# Reading substitutions in a minibinder against an isochorismatase-like protein

The target is an isochorismatase-like domain-containing protein from Staphylococcaceae.

Target sequence: MLIAIDLQNDIFDENGTGYAESTKEVRDGIEARIRQAIDEGESVLYTRNLYPEFEQEKRSLESIRFDEEIFPQFRQLLEDHGDEYVKTFYGIPPEEARKIQKKYGDEVETNRTVEFVGAETNVCVLANIMVIQNIFPQADITLNKDLSASTDRALHDKTIDVLSNMNVFIIGKGGK

Starting minibinder, 79 residues: SLFNFDSDSAPLYLEQPRGMDPFQALRLLRFITRIIEAGGPLTDAERANLEAAGDDAIDVLDGSDPEAIRAIEDFRRAL

Backbone model:
Amino acid sequence: MLIAIDLQNDIFDENGTGYAESTKEVRDGIEARIRQAIDEGESVLYTRNLYPEFEQEKRSLESIRFDEEIFPQFRQLLEDHGDEYVKTFYGIPPEEARKIQKKYGDEVETNRTVEFVGAETNVCVLANIMVIQNIFPQADITLNKDLSASTDRALHDKTIDVLSNMNVFIIGKGGK
Amino acid sequence: SLFNFDSDSAPLYLEQPRGMDPFQALRLLRFITRIIEAGGPLTDAERANLEAAGDDAIDVLDGSDPEAIRAIEDFRRAL
Repeated sequence: MLIAIDLQNDIFDENGTGYAESTKEVRDGIEARIRQAIDEGESVLYTRNLYPEFEQEKRSLESIRFDEEIFPQFRQLLEDHGDEYVKTFYGIPPEEARKIQKKYGDEVETNRTVEFVGAETNVCVLANIMVIQNIFPQADITLNKDLSASTDRALHDKTIDVLSNMNVFIIGKGGK
Repeated sequence: SLFNFDSDSAPLYLEQPRGMDPFQALRLLRFITRIIEAGGPLTDAERANLEAAGDDAIDVLDGSDPEAIRAIEDFRRAL
């Protein structure tokens, strides 16, 4: 199972409100990983973060809608092959998490690997790893640190350290 | 496969937990064993990393725990 977190214009597009320059380093690897999951028949889940009503009163609707769109590099892959879960805060809400648990519970019992990709490592990626651990406590949760982005490299690195001590298997390039 | 999505790039490595305890070591050893048993293509460098991580996990395990003994046997059989 592959879970892609918030692959949206907000953080991936240079005109997005939350743009992280580090997404340039990870986006091609994330695309390749999604394509591999599709080719192998691996389940692909993804989140879409929507702005709550109180933010819509402070910003233009055009800017909000742009930020909420899936980044063009991932859009066709995720819309054609992925299972979408909507959130308005950092974590997937309990009602949506229960839908995931019911739909994918038998798959995760058979194939225990659940991999995360996306952004931000120290925010929504962290939060949703915790959500998935609660609904799938036997899952082998994995994070490729080179397929996760953040606006803050120091917080990214600290979050990787925290996750490694919370039963998350960390992989990456540049090891031995 | 987790380790095979980008075969044209540098090898992927598994990172060990800082200050690994026996519970984390057991989970790590079982995870490594599943990767090896899946039989997907691994580079020599990726295989060496998994074997070294498995040996480090064994050093932390309680040698009297029946689950640890079985996990060690399963790992060595998979090599």

The site centres on target strands carrying Asp140, Thr142 and Phe169 to Ile171, bordered by loops and helices. The binder meets it with a long N-terminal loop and its first helix. All structures and binding effects here are computed, not measured.

Each candidate modifies the template, the best design so far. Substitutions always refer to the binder.

## Leu14Lys

What does Leu14Lys do in the loop?

Prediction: It is expected to hurt greatly. Leu14 rests against target Ile171, and with lysine the model finds no reliable binding arrangement. A charge is probably costly on this nonpolar surface.

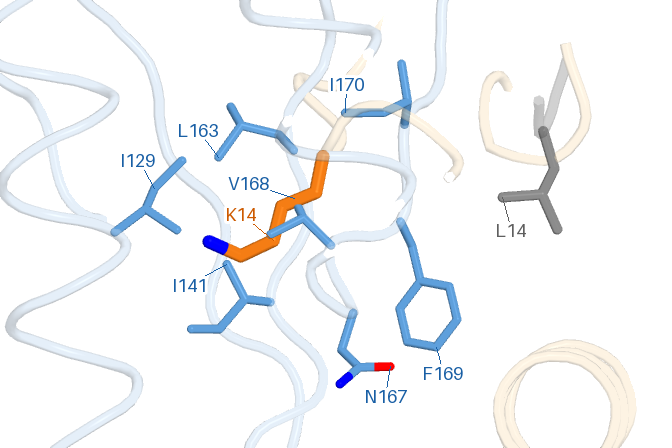
Leu14Lys laid onto the earlier pose near target Phe169 and Ile170, with the old side chain gray, the new one orange and target residues blue. Dashes in these pictures mark polar contacts in a single prediction; the discussion ignores those that don't recur across predictions.

## Phe31Leu

How does Phe31Leu fare in the first helix?

Prediction: This candidate is far less likely to bind, by the model. Phe31 lies against target Asp140, Thr142 and Phe169, whereas the leucine version cannot be placed with confidence. The smaller side chain may fail to span that patch.

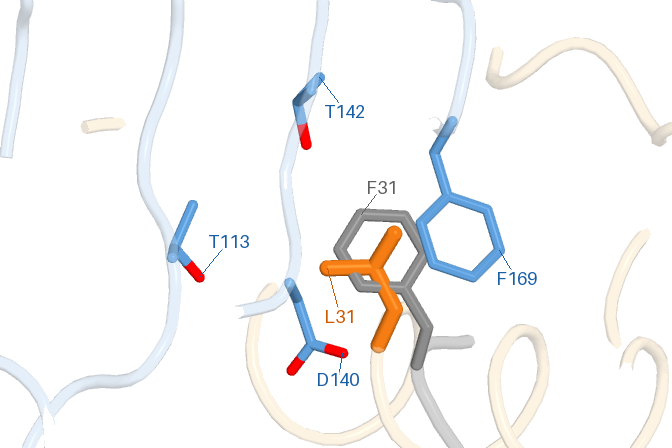
Phe31Leu beside target Asp140, Thr142 and Phe169.

## Phe5Met/Arg34Lys

What follows from Phe5Met/Arg34Lys?

Prediction: Expected affinity hardly changes, and the template stays. In the loop, Phe5 contacts target Arg33, Gln36 and Leu147, while methionine only grazes Gln36. In the helix, Lys34 keeps the salt bridge to target Asp140 without arginine's close approach to the like-charged target Arg112. A loss and a gain may cancel, or both may be small.

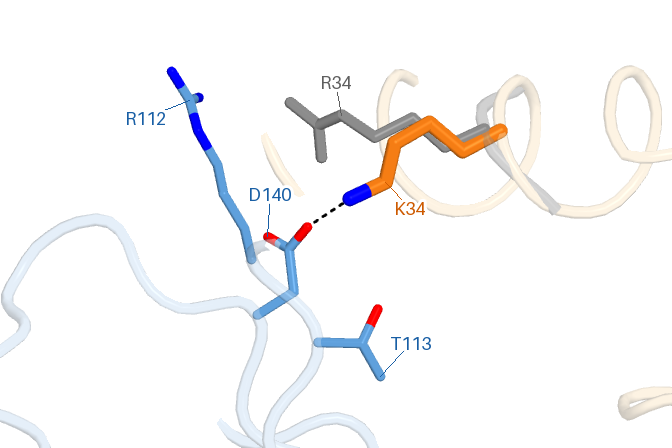
Arg34Lys beside target Arg112 and Asp140.

## Phe5Tyr

What is the effect of adding a hydroxyl through Phe5Tyr?

Prediction: It is expected to enhance affinity, and Tyr5 enters the template. The ring keeps target Arg33, Gln36 and Leu147 and also reaches Gly29 and Ala32. Fuller coverage of this target helix plausibly explains the gain, although binder Ala10 also picks up target Lys173.

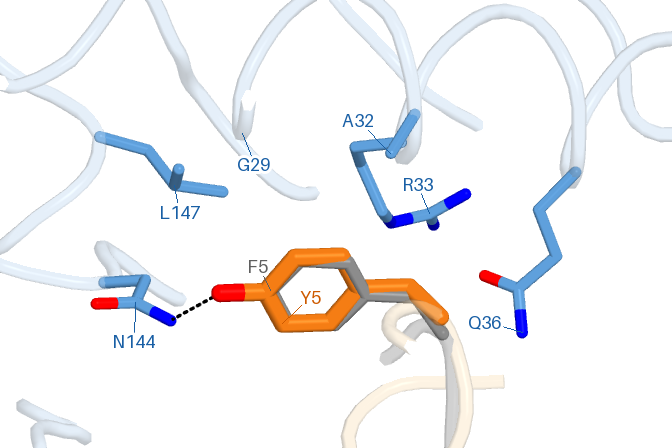
Phe5Tyr among target Gly29, Ala32, Arg33, Gln36 and Leu147.

## Leu28Met

How does Leu28Met fare in the first helix?

Prediction: Modelled binding is about the same, so the template is unchanged. Either hydrophobic side chain sits against target Phe169. Elsewhere, binder Pro17 gains target Ser164 as binder Ala10 leaves target Lys173.

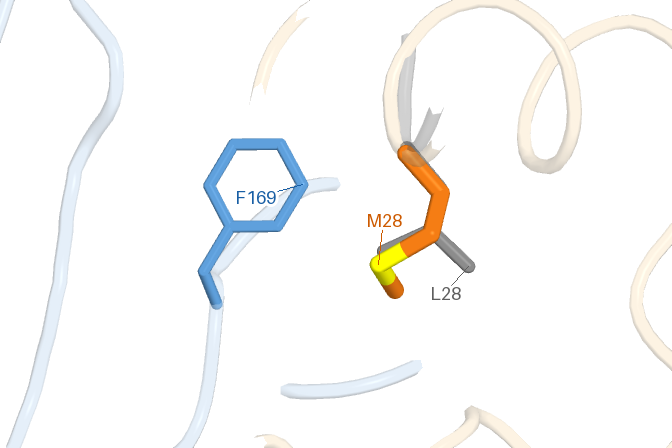
Leu28Met beside target Phe169.

## Leu14Phe

What happens with the aromatic substitution Leu14Phe?

Prediction: It is expected to reduce affinity. In this template Leu14 only brushes target Phe169, Ile170 and Ile171. Phenylalanine makes fuller contact with Phe169 and Ile171, but binder Gln24 loses its hydrogen bond to the backbone of target Asn165. The bulkier ring may shift the neighbouring structure unfavourably, despite new contacts elsewhere. Leucine stays.

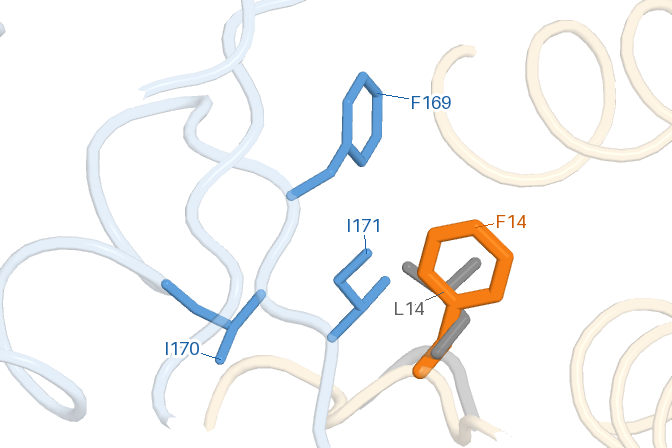
Leu14Phe beside target Phe169, Ile170 and Ile171.

## Leu2Pro/Leu28Met

What does the pair Leu2Pro/Leu28Met do?

Prediction: It is expected to help, and both substitutions join the template. Leu2 contacts target Thr113, Glu115, Thr142 and Ile171, of which proline keeps only Ile171. Met28 still meets target Phe169. Since Leu28Met alone is neutral, the gain points to proline or the combination. The contacts do not explain it, though proline may stiffen the N-terminus.

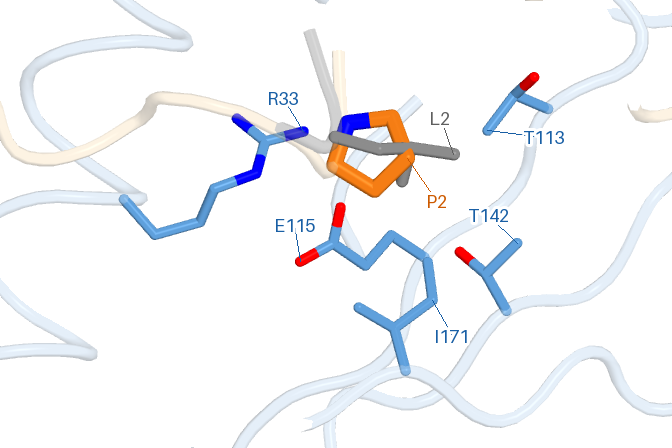
Leu2Pro near target Thr113, Glu115, Thr142 and Ile171.

## Leu14Lys/Phe31Tyr

How does Leu14Lys/Phe31Tyr compare with the template?

Prediction: Binding becomes far less likely, by the model. Leu14 and Phe31 both touch target Phe169, and replacing them leaves no dependable complex. Lysine alone is badly tolerated in the starting design and could account for this, so the effect of Tyr31 is unknown. Neither is kept.

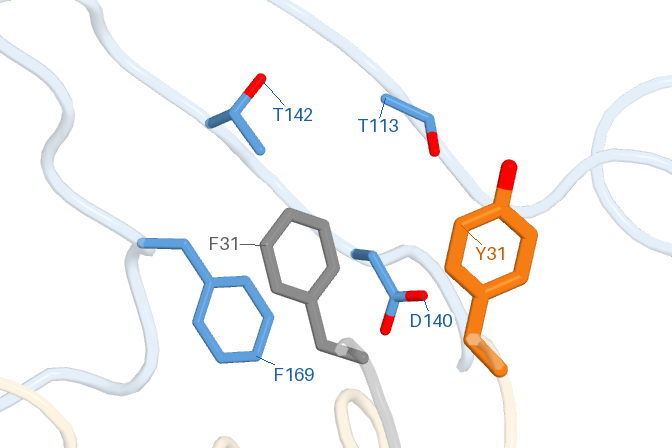
Phe31Tyr laid onto the earlier pose near target Asp140, Thr142 and Phe169.

## Glu15Met

What comes of removing a loop charge with Glu15Met?

Prediction: It is expected to make little difference, and Glu15 stays. The salt bridge to target Lys145 goes, but methionine settles against target Ile160, Asp161 and Ser164, and the backbone hydrogen bond with target Ile170 survives. New packing may offset the lost charge pair.

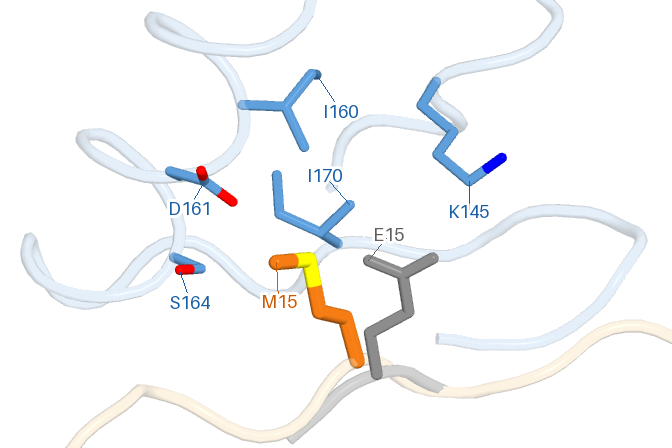
Glu15Met among target Lys145, Ile160, Asp161, Ser164 and Ile170.

## Arg34Asn

How does Arg34Asn affect binding?

Prediction: Computed binding stays about level, and Arg34 remains. Arginine forms a salt bridge with target Asp140 but also presses against target Arg112. The short, neutral asparagine scarcely reaches Asp140, so it may shed an attraction and a repulsion together. Binder Arg27 also gains a bridge to Asp140, which could compensate.

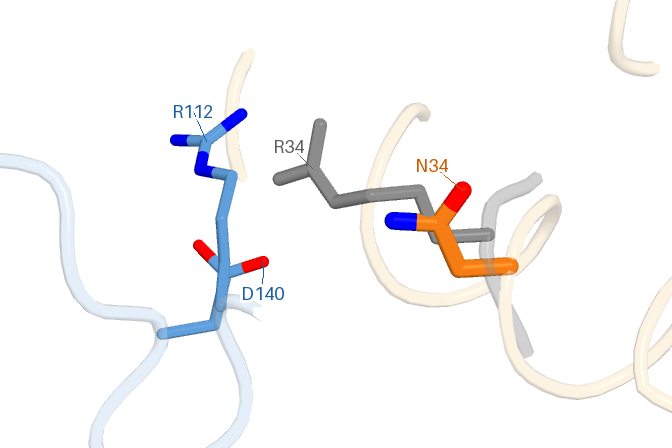
Arg34Asn beside target Arg112 and Asp140.

## Phe3Tyr/Glu15Gly

What do the loop substitutions Phe3Tyr/Glu15Gly do?

Prediction: They are expected to hurt severely and are dropped. In the template, Phe3 leans on target Ile171, while Glu15 engages target Lys145 and Ile170. The candidate has no trustworthy bound structure. Glycine may loosen the backbone pairing, or the new hydroxyl may suit a nonpolar contact poorly, but neither substitution is tested alone.

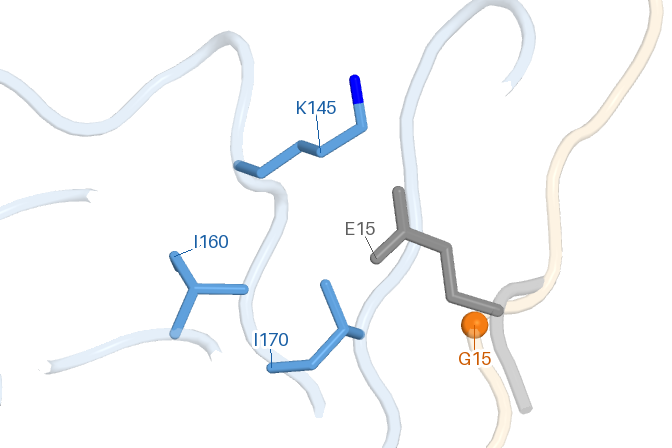
Glu15Gly near target Lys145, Ile160 and Ile170.

## Leu14Ala

What is the effect of shortening a side chain with Leu14Ala?

Prediction: Affinity is expected to fall sharply, so leucine stays. Alanine loses target Phe169 and merely skims Ile170, while binder Phe31 loses target Thr142. Together with the lysine and phenylalanine results, this suggests that position 14 needs a nonpolar side chain of intermediate size.

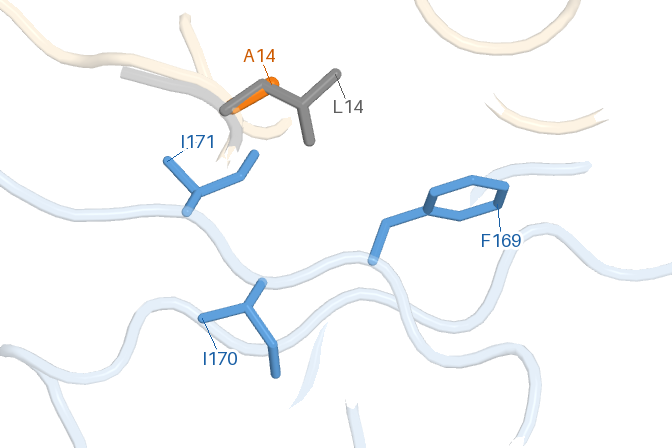
Leu14Ala beside target Phe169, Ile170 and Ile171.

## Pro17His

How does Pro17His fare in the loop?

Prediction: The model makes this candidate less likely to bind, and Pro17 is retained. Proline touches target Ser164. Histidine keeps that contact, hydrogen bonds to the Ser164 backbone and reaches target Asn165. These additions do not explain the decline, which may reflect the loss of proline's rigidity.

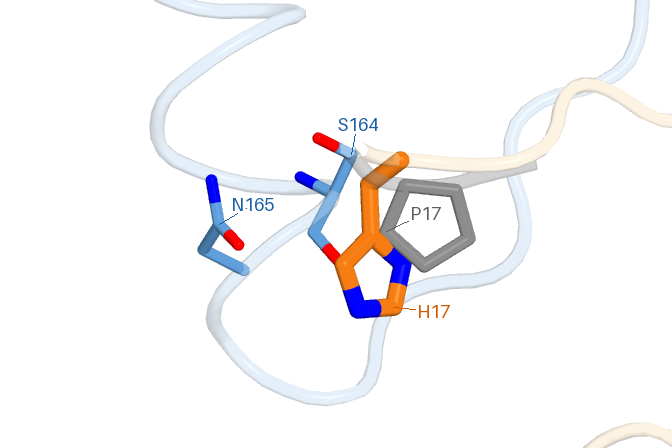
Pro17His beside target Ser164 and Asn165.

## Phe23Arg

What does Phe23Arg do in the first helix?

Prediction: It is expected to enhance affinity and becomes part of the template. Phe23 only grazes target Asn167, and arginine has no consistent target partner. Binder Arg27 gains a hydrogen bond to the Asn167 backbone, and the backbone of binder Ser1 gains one to target Arg33, while binder Pro17 leaves target Ser164. The benefit seems indirect, perhaps because a charged residue suits this largely unengaged position better than a greasy ring.

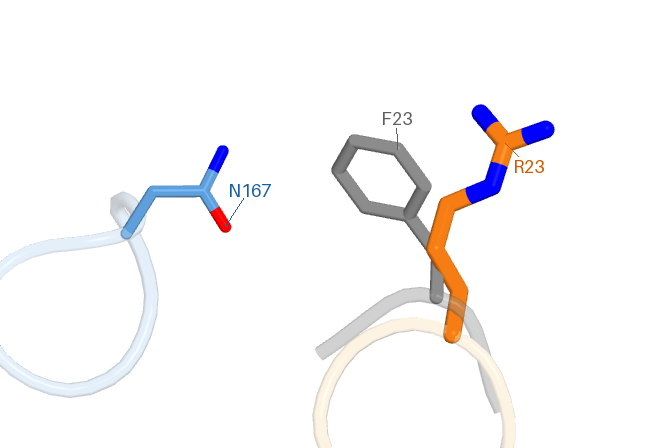
Phe23Arg near target Asn167.

## Glu15Tyr

What follows from Glu15Tyr?

Prediction: It is expected to hurt, so glutamate stays. Tyrosine preserves the backbone pairing with target Ile170, reaches Ile171 and Gly172, and hydrogen bonds to the Lys173 backbone, but loses the Lys145 salt bridge. Methionine gives up that bridge without penalty on an earlier template, so charge alone is an unlikely explanation. The ring may shift the binder, since its Ser1 and Arg27 lose their newly gained hydrogen bonds.

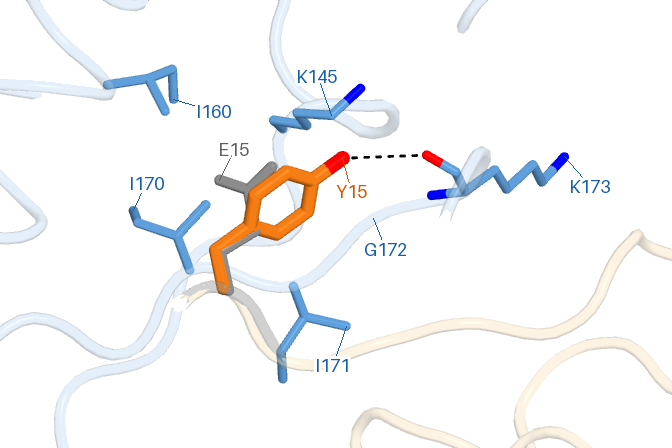
Glu15Tyr among target Lys145, Ile170, Ile171, Gly172 and Lys173.

## The resulting design

The best design carries Leu2Pro/Phe5Tyr/Phe23Arg/Leu28Met. By the model, it is far more likely to bind than the start, and its interface is predicted with confidence.

Final sequence: SPFNYDSDSAPLYLEQPRGMDPRQALRMLRFITRIIEAGGPLTDAERANLEAAGDDAIDVLDGSDPEAIRAIEDFRRAL

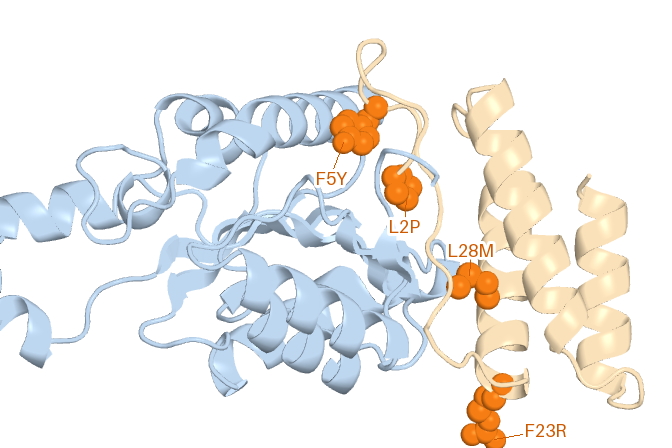
The whole final complex, with the target pale blue, the binder pale orange and side chains that differ from the start as orange spheres.

## What this target wants from a binder

The predictions favor hydrophobic cover over target Phe169 and Ile171. Binder Leu14, Met28 and Phe31 gather on the former, and Pro2, Phe3 and Leu12 on the latter. Position 14 does best with leucine, position 31 prefers phenylalanine to leucine, and position 28 accepts leucine or methionine.

Binder Tyr13 and Glu15 pair their backbones with target Gly172 and Ile170, while binder Tyr5 covers the target helix around Arg33. Methionine is tolerated at position 15 and asparagine at 34, so neither original salt bridge appears essential. Proline at 2 (alongside Met28), proline at 17 and arginine at 23 are favored for reasons their direct contacts do not reveal.

The predictions argue against lysine, alanine or phenylalanine at 14, tyrosine at 15, histidine at 17 and the pair Phe3Tyr/Glu15Gly. A larger side chain that touches more of this target does not necessarily improve predicted binding.